# Substitutions in a minibinder against Borrelia duttonii IF-3

The surface this three-helix minibinder covers on translation initiation factor IF-3 of Borrelia duttonii spans helices, strands and loops, with hydrophobic patches set among charged side chains.

Target: MINRNSGKDRDRSRSGDKELRINHRIKAREVRVIFNDGTQSVLPIEDAIKCARDVELDLVEISPNALPPVCKIIDYGKYKFHQEKRQKEQRKNQKIIKLKEVRMQPKIDTHDLDFKYKNILGFLKEGNKVKVTIRFRGRELAHTHLGYGILESILERVGDSNYVLESPAKMEGKTMFLIIAPKSRK

Starting binder: SIEEEIRQTAAQIENLIEQMDQTEDEEEAEQLHQIIAALLQYLFELGAREAYLRLFRRFVRVAERRAQ

Backbone model:
């Protein structure tokens, strides 16, 4: 199946990008497990997998980029089915929408931030999705909370009635970003 | 059910934000910050946009208060 599909790379890449690593596919030697009772523990991977197996669930790596990676014990089959249902509904409502990107640094001043905000609004008014990206350099990586603050302030300025959040704030490598879409075009 | 997972995850996030707000241990606060960020991302993936935004804003406010 996989190796015979002519669109294999594109479909597999997108499917792989949204799939979480589970159980033996988790590569870290230690993981932080968040239990349903709110407690957490750092465990060797083998012990964490056993915890999940003992309750007939899956160890799921919800944040591979944390140190150690953060995991939860959930029914991955139900999670994956839910994600597939959401993707199917997105395809039914699919529209050609361009993605614009607005980049900034965590130490952006108010004048430059106002300019970036106006660009974001302009792209949204034109019907585009906007990826808002904060790029960290060197020692700025010790202050990622500044990035979350800027992203939240942009969401506040745009106003809840003017966007739909399509991607949450997340850190990938040296960048932190979110994606917003224009709200309902009727 | 996914609705129950959403409720449980949101409750976990609320509890961890409170712990981050109350702790005097900077290393614990940094660990909680990372855990909360991970759980917020997971909450969004469960489809809970409104709960995500509410808790994300609270998360940011607490983190800013601690930095003062």
């Amino acid at each position: 199946m996989i190796n015979r599909n002519s669109g294999k790379d594109r479909d597999r890449s997108r499917s792989g990008d949204k799939e979480l690593r589970i159980n033996h596919r988790i590569k870290a030697r230690e993981v932080r497990v968040i239990f349903n009772d709110g407690t957490q523990s750092v465990l060797p991977i083998e012990d964490a997998i056993k915890c999940a197996r003992d309750v007939e669930l899956d160890l799921v790596e919800i944040s591979p980029n944390a140190l150690p990676p953060v995991c939860k014990i959930i029914d991955y089959g139900k999670y994956k089915f839910h994600q597939e249902k959401r993707q199917k509904e997105q395809r039914k409502n699919q529209k050609i929408i361009k993605l614009k990107e607005v980049r900034m640094q965590p130490k952006i001043d108010t004048h430059d931030l106002d300019f970036k905000y106006k660009n974001i609004l302009g792209f949204l008014k034109e019907g585009n999705k906007v990826k808002v990206t904060i790029r960290f350099r060197g020692r700025e990586l010790a202050h990622t909370h500044l990035g979350y603050g800027i992203l939240e302030s942009i969401l506040e300025r745009v106003g809840d009635s003017n966007y739909v959040l399509e991607s949450p704030a997340k850190m990938e490598g040296k960048t932190m970003f979110l994606i917003i879409a224009p709200k309902s075009r009727k | 059910s996914i609705e129950e997972e959403i409720r449980q995850t949101a409750a976990q996030i609320e509890n961890l934000i409170e712990q981050m707000d109350q702790t005097e241990d900077e290393e614990e606060a940094e660990q909680l910050h990372q855990i909360i960020a991970a759980l917020l991302q997971y909450l969004f993936e469960l489809g809970a946009r409104e709960a995500y935004l509410r808790l994300f804003r609270r998360f940011v406010r607490v983190a800013e208060r601690r930095a003062q």

Every structure and binding outcome here is computed rather than measured. Each round makes substitutions in the baseline, the best design so far.

## Round 1: Q12E+Q31E+F44V+R49K

Q: Does Q12E+Q31E+F44V+R49K improve predicted binding over the baseline?

A: No, it declines sharply, and the binder cannot be placed reliably. In the baseline, binder Q12 hydrogen-bonds to target F35 and K72, while binder F44 covers target L165 through P168. Valine may be too small for that patch, but any of the four substitutions could be responsible.

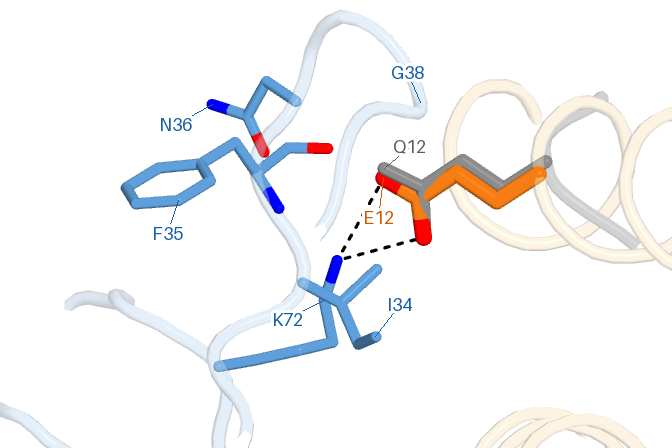
Q12E near target F35 and K72, with the old side chain gray, the new orange and target residues blue. Throughout, dashed lines are the polar contacts of just the one model drawn; the text goes by what most predictions agree on, which may be fewer bonds.

## Round 2: I2N+F44K

Q: Would we regret ordering I2N+F44K?

A: Probably; predicted binding gets far worse. Binder I2 rests against target H82 in the baseline, but neither new residue keeps a steady contact, and the binder sits differently. Losing two hydrophobic anchors plausibly dislodges it.

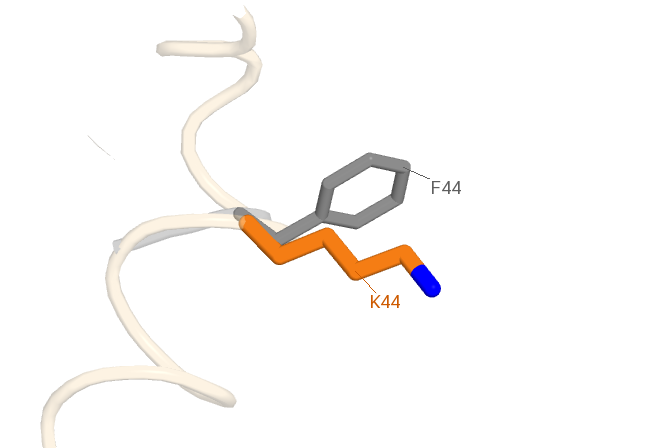
F44K, with the old binder overlaid on the new pose.

## Round 3: Q41E+Y52E+F59V+E64L

Q: How does Q41E+Y52E+F59V+E64L affect modelled binding?

A: Very negatively. The binder shifts, and its E41 pairs with target R32. Gone are the rings of binder Y52, against target L165 and P168, and binder F59, against target Y148. Their replacements hold nothing, suggesting these aromatics help seat helix 3.

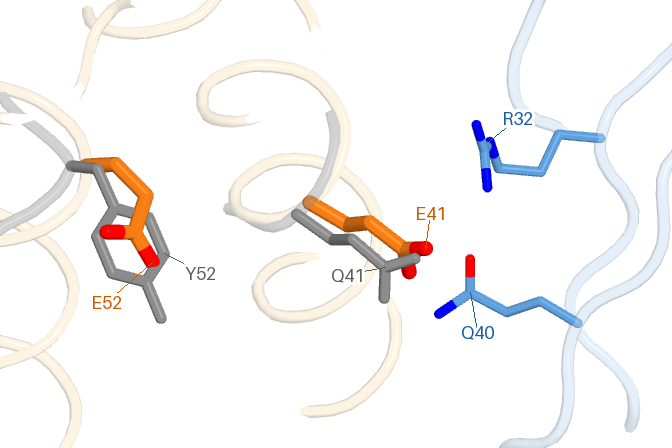
Q41E and Y52E with target R32 and Q40, the old binder overlaid on the new pose.

## Round 4: E45W+R49I

Q: Is E45W+R49I predicted to be a poorer binder than the baseline?

A: Yes, poorer. Binder W45 spreads across target K18, L20, Y76 and K80 but lacks glutamate's side-chain hydrogen bond to target Q83. Binder I49 cannot make arginine's bond to the target L165 backbone. The extra packing apparently fails to repay the lost polar contacts.

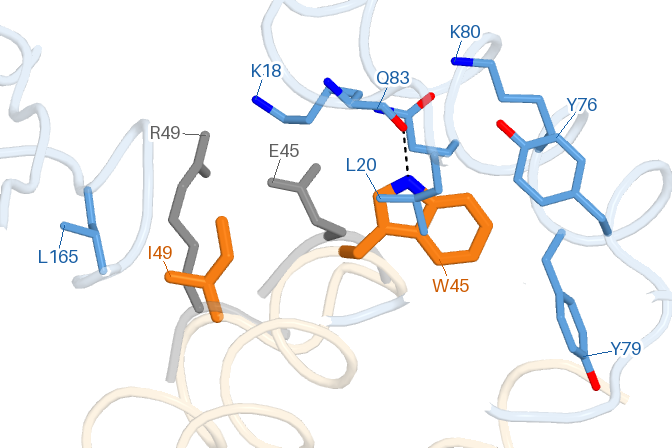
E45W and R49I near target Y79, Q83 and L165.

## Round 5: F44R+F56L

Q: Compared with the baseline, does F44R+F56L improve binding?

A: No, predicted binding declines. Binder F56 originally lies against target Y148, E152 and A169. With both phenylalanines replaced, the binder repositions and neither new side chain engages, perhaps because these patches prefer broad rings.

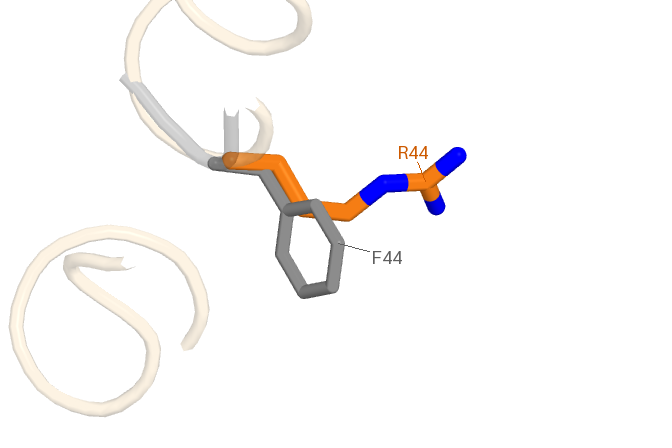
F44R, with the old binder superimposed on the new pose.

## Round 6: I35Q+Y52V

Q: Is I35Q+Y52V an order we would regret?

A: Probably; expected binding worsens. Binder Q35 stays against target R32 and adds a hydrogen bond to target Q40. Binder V52, however, only grazes target L165 and P168 and loses tyrosine's bond to the target A169 backbone, the likelier cost.

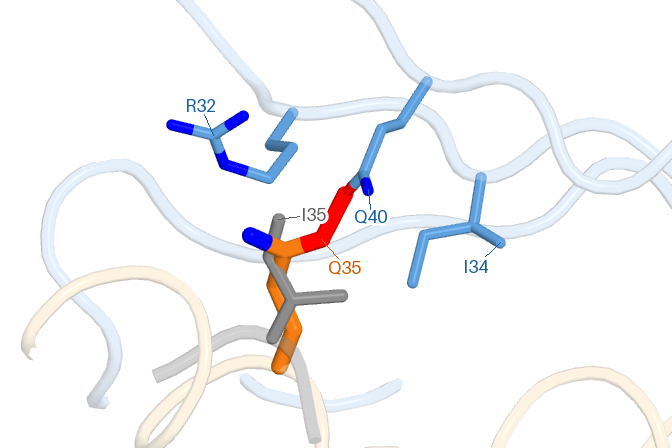
I35Q beside target R32, I34 and Q40.

## Round 7: S1D+Q12W+F44Y+R57H

Q: How is computed binding affected by S1D+Q12W+F44Y+R57H?

A: Negatively. Binder Y44 keeps most of phenylalanine's packing and adds bonds to the target backbone. But binder W12 forfeits glutamine's hydrogen bonds, and binder H57 trades salt bridges with target E152 and D160 for hydrogen bonds to target E152 and E156. Those losses may dominate.

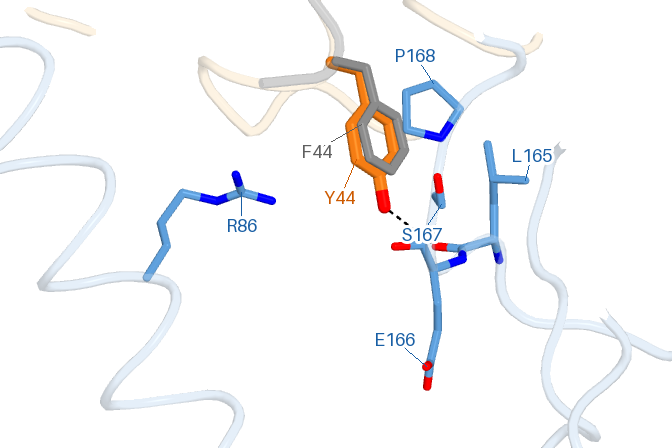
F44Y alongside target L165 through P168.

## Round 8: H33L+E45H+L53F+V60K

Q: Is H33L+E45H+L53F+V60K a poorer binder than the baseline?

A: Yes, far poorer in the prediction. Binder K60 gains a salt bridge with target E152, while binder H45 loses the side-chain bond to target Q83. Helix 2 also relinquishes target V70, S167 and K170. These modest changes do not readily explain so large a drop.

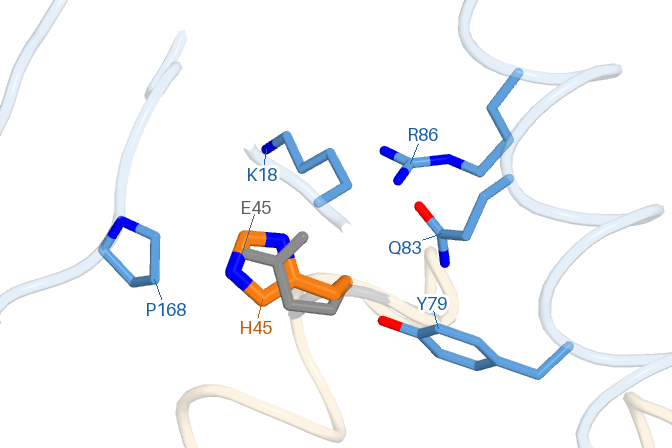
E45H near target Y79, Q83 and R86.

## Round 9: Q41E+A63L

Q: Does Q41E+A63L improve on the baseline?

A: Yes, predicted binding improves, and both substitutions carry forward. Binder L63 reaches target H145 and Y148, which alanine does not, although binder H33 lets them go. Binder E41 stays against target K170, where a negative charge plausibly suits. Either substitution could supply the gain.

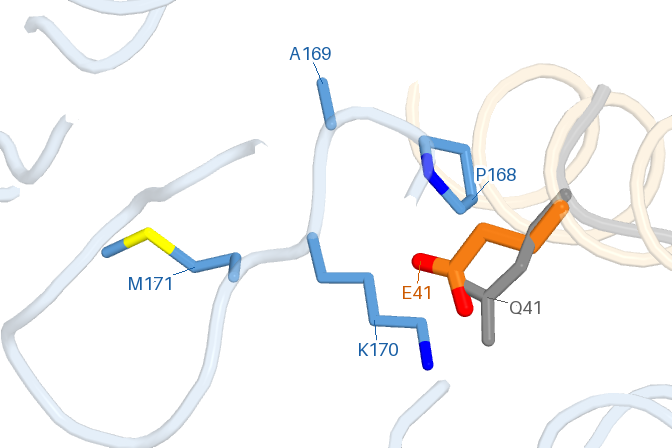
Q41E beside target P168 through M171.

## Round 10: F44N+E45Q

Q: Would ordering F44N+E45Q bring regret?

A: Probably; modelled binding gets much worse. Binder Q45 hydrogen-bonds to target Q83, but binder N44 retains only target P168 from phenylalanine's patch. A small polar group seems a poor stand-in for the ring.

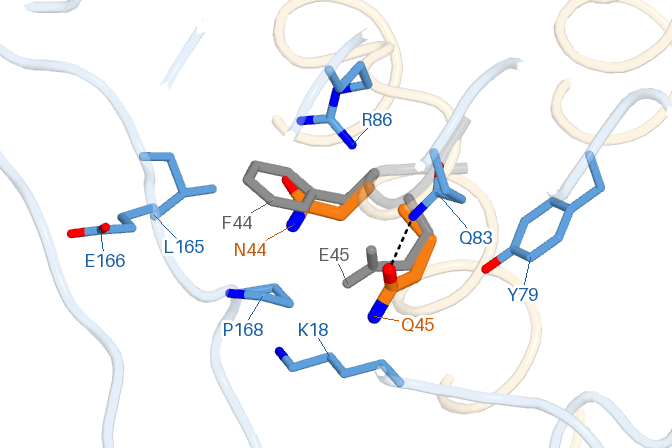
F44N and E45Q near target Q83, R86 and P168.

## Round 11: E5D+L39E

Q: How is predicted binding affected by E5D+L39E?

A: It isn't, really, so the baseline stands. The shorter binder D5 loses the salt bridge to target K72, while binder E39 forms one where leucine makes only light contact. The two may cancel.

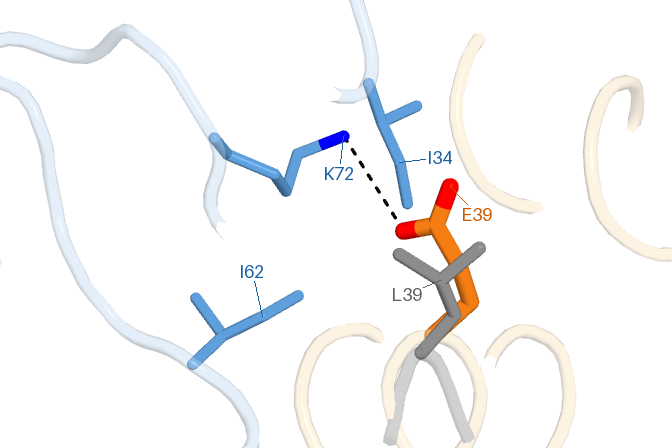
L39E among target I34, I62 and K72.

## Round 12: Q31E+E41Q

Q: Is Q31E+E41Q expected to bind more poorly than the baseline?

A: Yes, much more poorly. Binder E31 gains a salt bridge with target R32, but binder Q41 slackens against target K170. This hints that the charge at position 41 matters, though the contacts hardly explain the size of the fall.

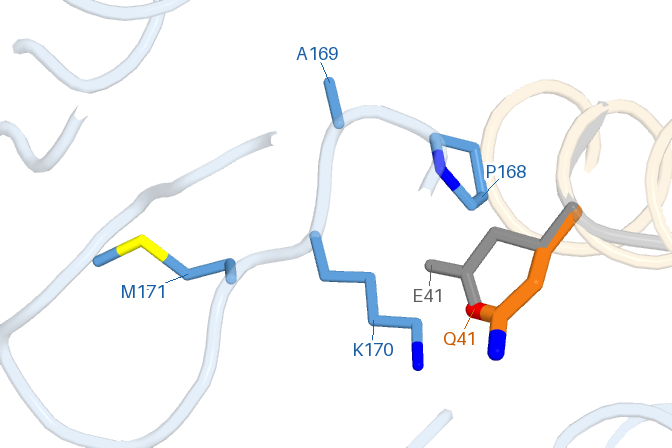
E41Q near target P168 and K170.

## Round 13: Q31E+E45A

Q: Does Q31E+E45A improve computed binding over the baseline?

A: Yes, slightly, and both are kept. Binder E31, like glutamine before it, only brushes target R32. Binder A45 nestles against target Y79 and preserves the bonds to target Q83 and R86, which use the binder's backbone and so need no glutamate.

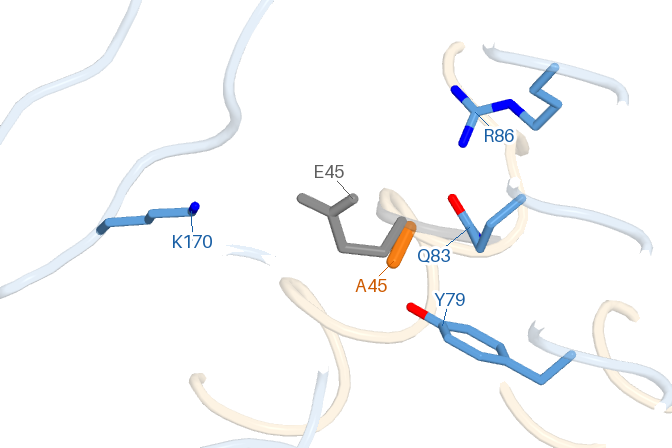
E45A beside target Y79, Q83 and R86.

## Round 14: A11R+E28R+H33Q+E64R

Q: Would we regret choosing A11R+E28R+H33Q+E64R?

A: Not really; predicted binding is about the same, and the baseline stays. Binder Q33 swaps contact with target Y148 for a hydrogen bond to target T144. Binder R64 bonds to target G149, E152 and S153, where glutamate scarcely engages. Binder R11 and R28 find no steady partner, and lost packing at target I34 and Q40 may offset the gains.

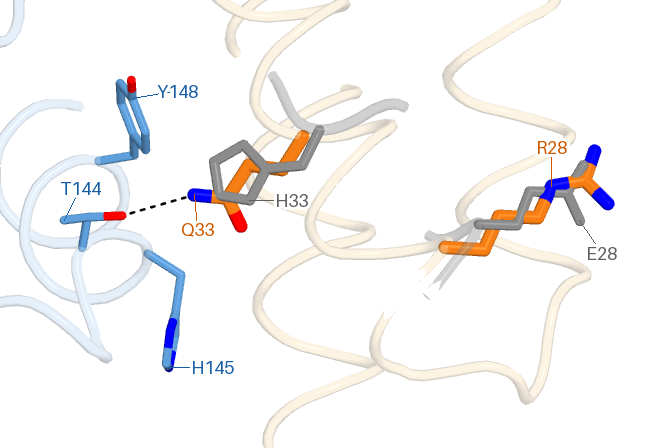
H33Q and E28R with target T144, H145 and Y148.

## Round 15: L16F+H33Q+R49K+E64R

Q: How does L16F+H33Q+R49K+E64R affect predicted binding?

A: Positively, and all four carry forward. Binder Q33 and R64 repeat their new bonds. Binder F16 reaches target I34 and Q40, which leucine does not. Binder K49 keeps the bond to the target L165 backbone without arginine's closeness to the like-charged target R86. Comparison with round 14 points toward L16F or R49K, though omitting A11R and E28R could also matter.

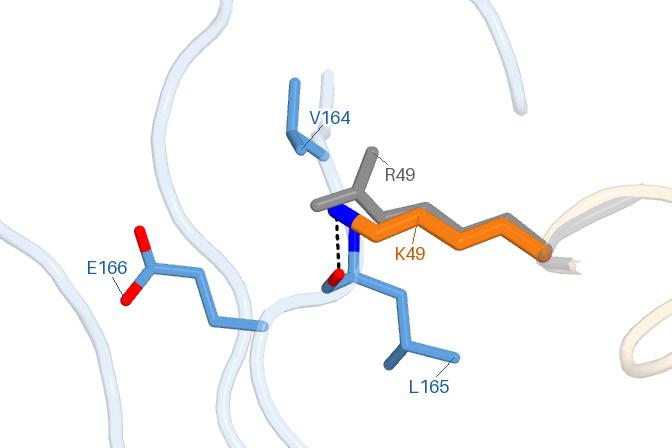
R49K beside target V164, L165 and E166.

## L16F+Q31E+H33Q+Q41E+E45A+R49K+A63L+E64R

The best design overall, predicted to bind far better than the start, is: SIEEEIRQTAAQIENFIEQMDQTEDEEEAEELQQIIAALLEYLFALGAKEAYLRLFRRFVRVLRRRAQ

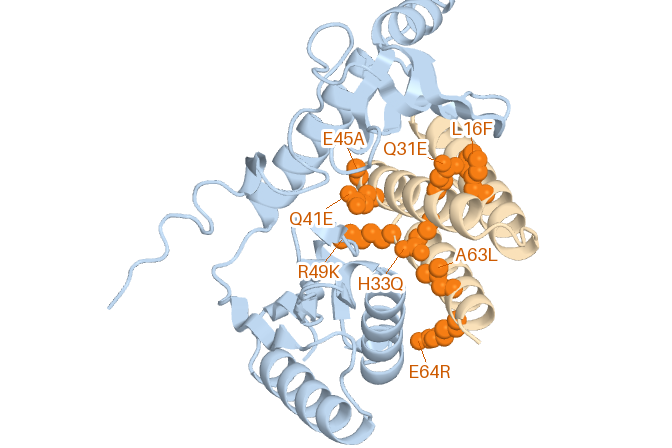
The final complex, target pale blue and binder pale orange, with substituted side chains as orange spheres.

## What this target wants

The predictions favor an aromatic center: binder Y42 against target I62, I74 and Y79, binder F44 and Y52 over target L165 and P168, and binder F56 and F59 on target Y148. Hydrophobic binder F16 and L63 extend that packing.

Around it, they favor complementary charges: binder E41 near target K170, an acid reaching target K72, and binder R57 and R64 beside target E152. Glutamine suits the hydrogen bonds at binder positions 12 and 33, lysine suits 49, and alanine suffices at 45.

The predictions disfavor designs that remove the rings at binder positions 44, 52, 56 or 59, or put one at 45, although none of these substitutions appears alone. An added salt bridge does not by itself mean better predicted binding.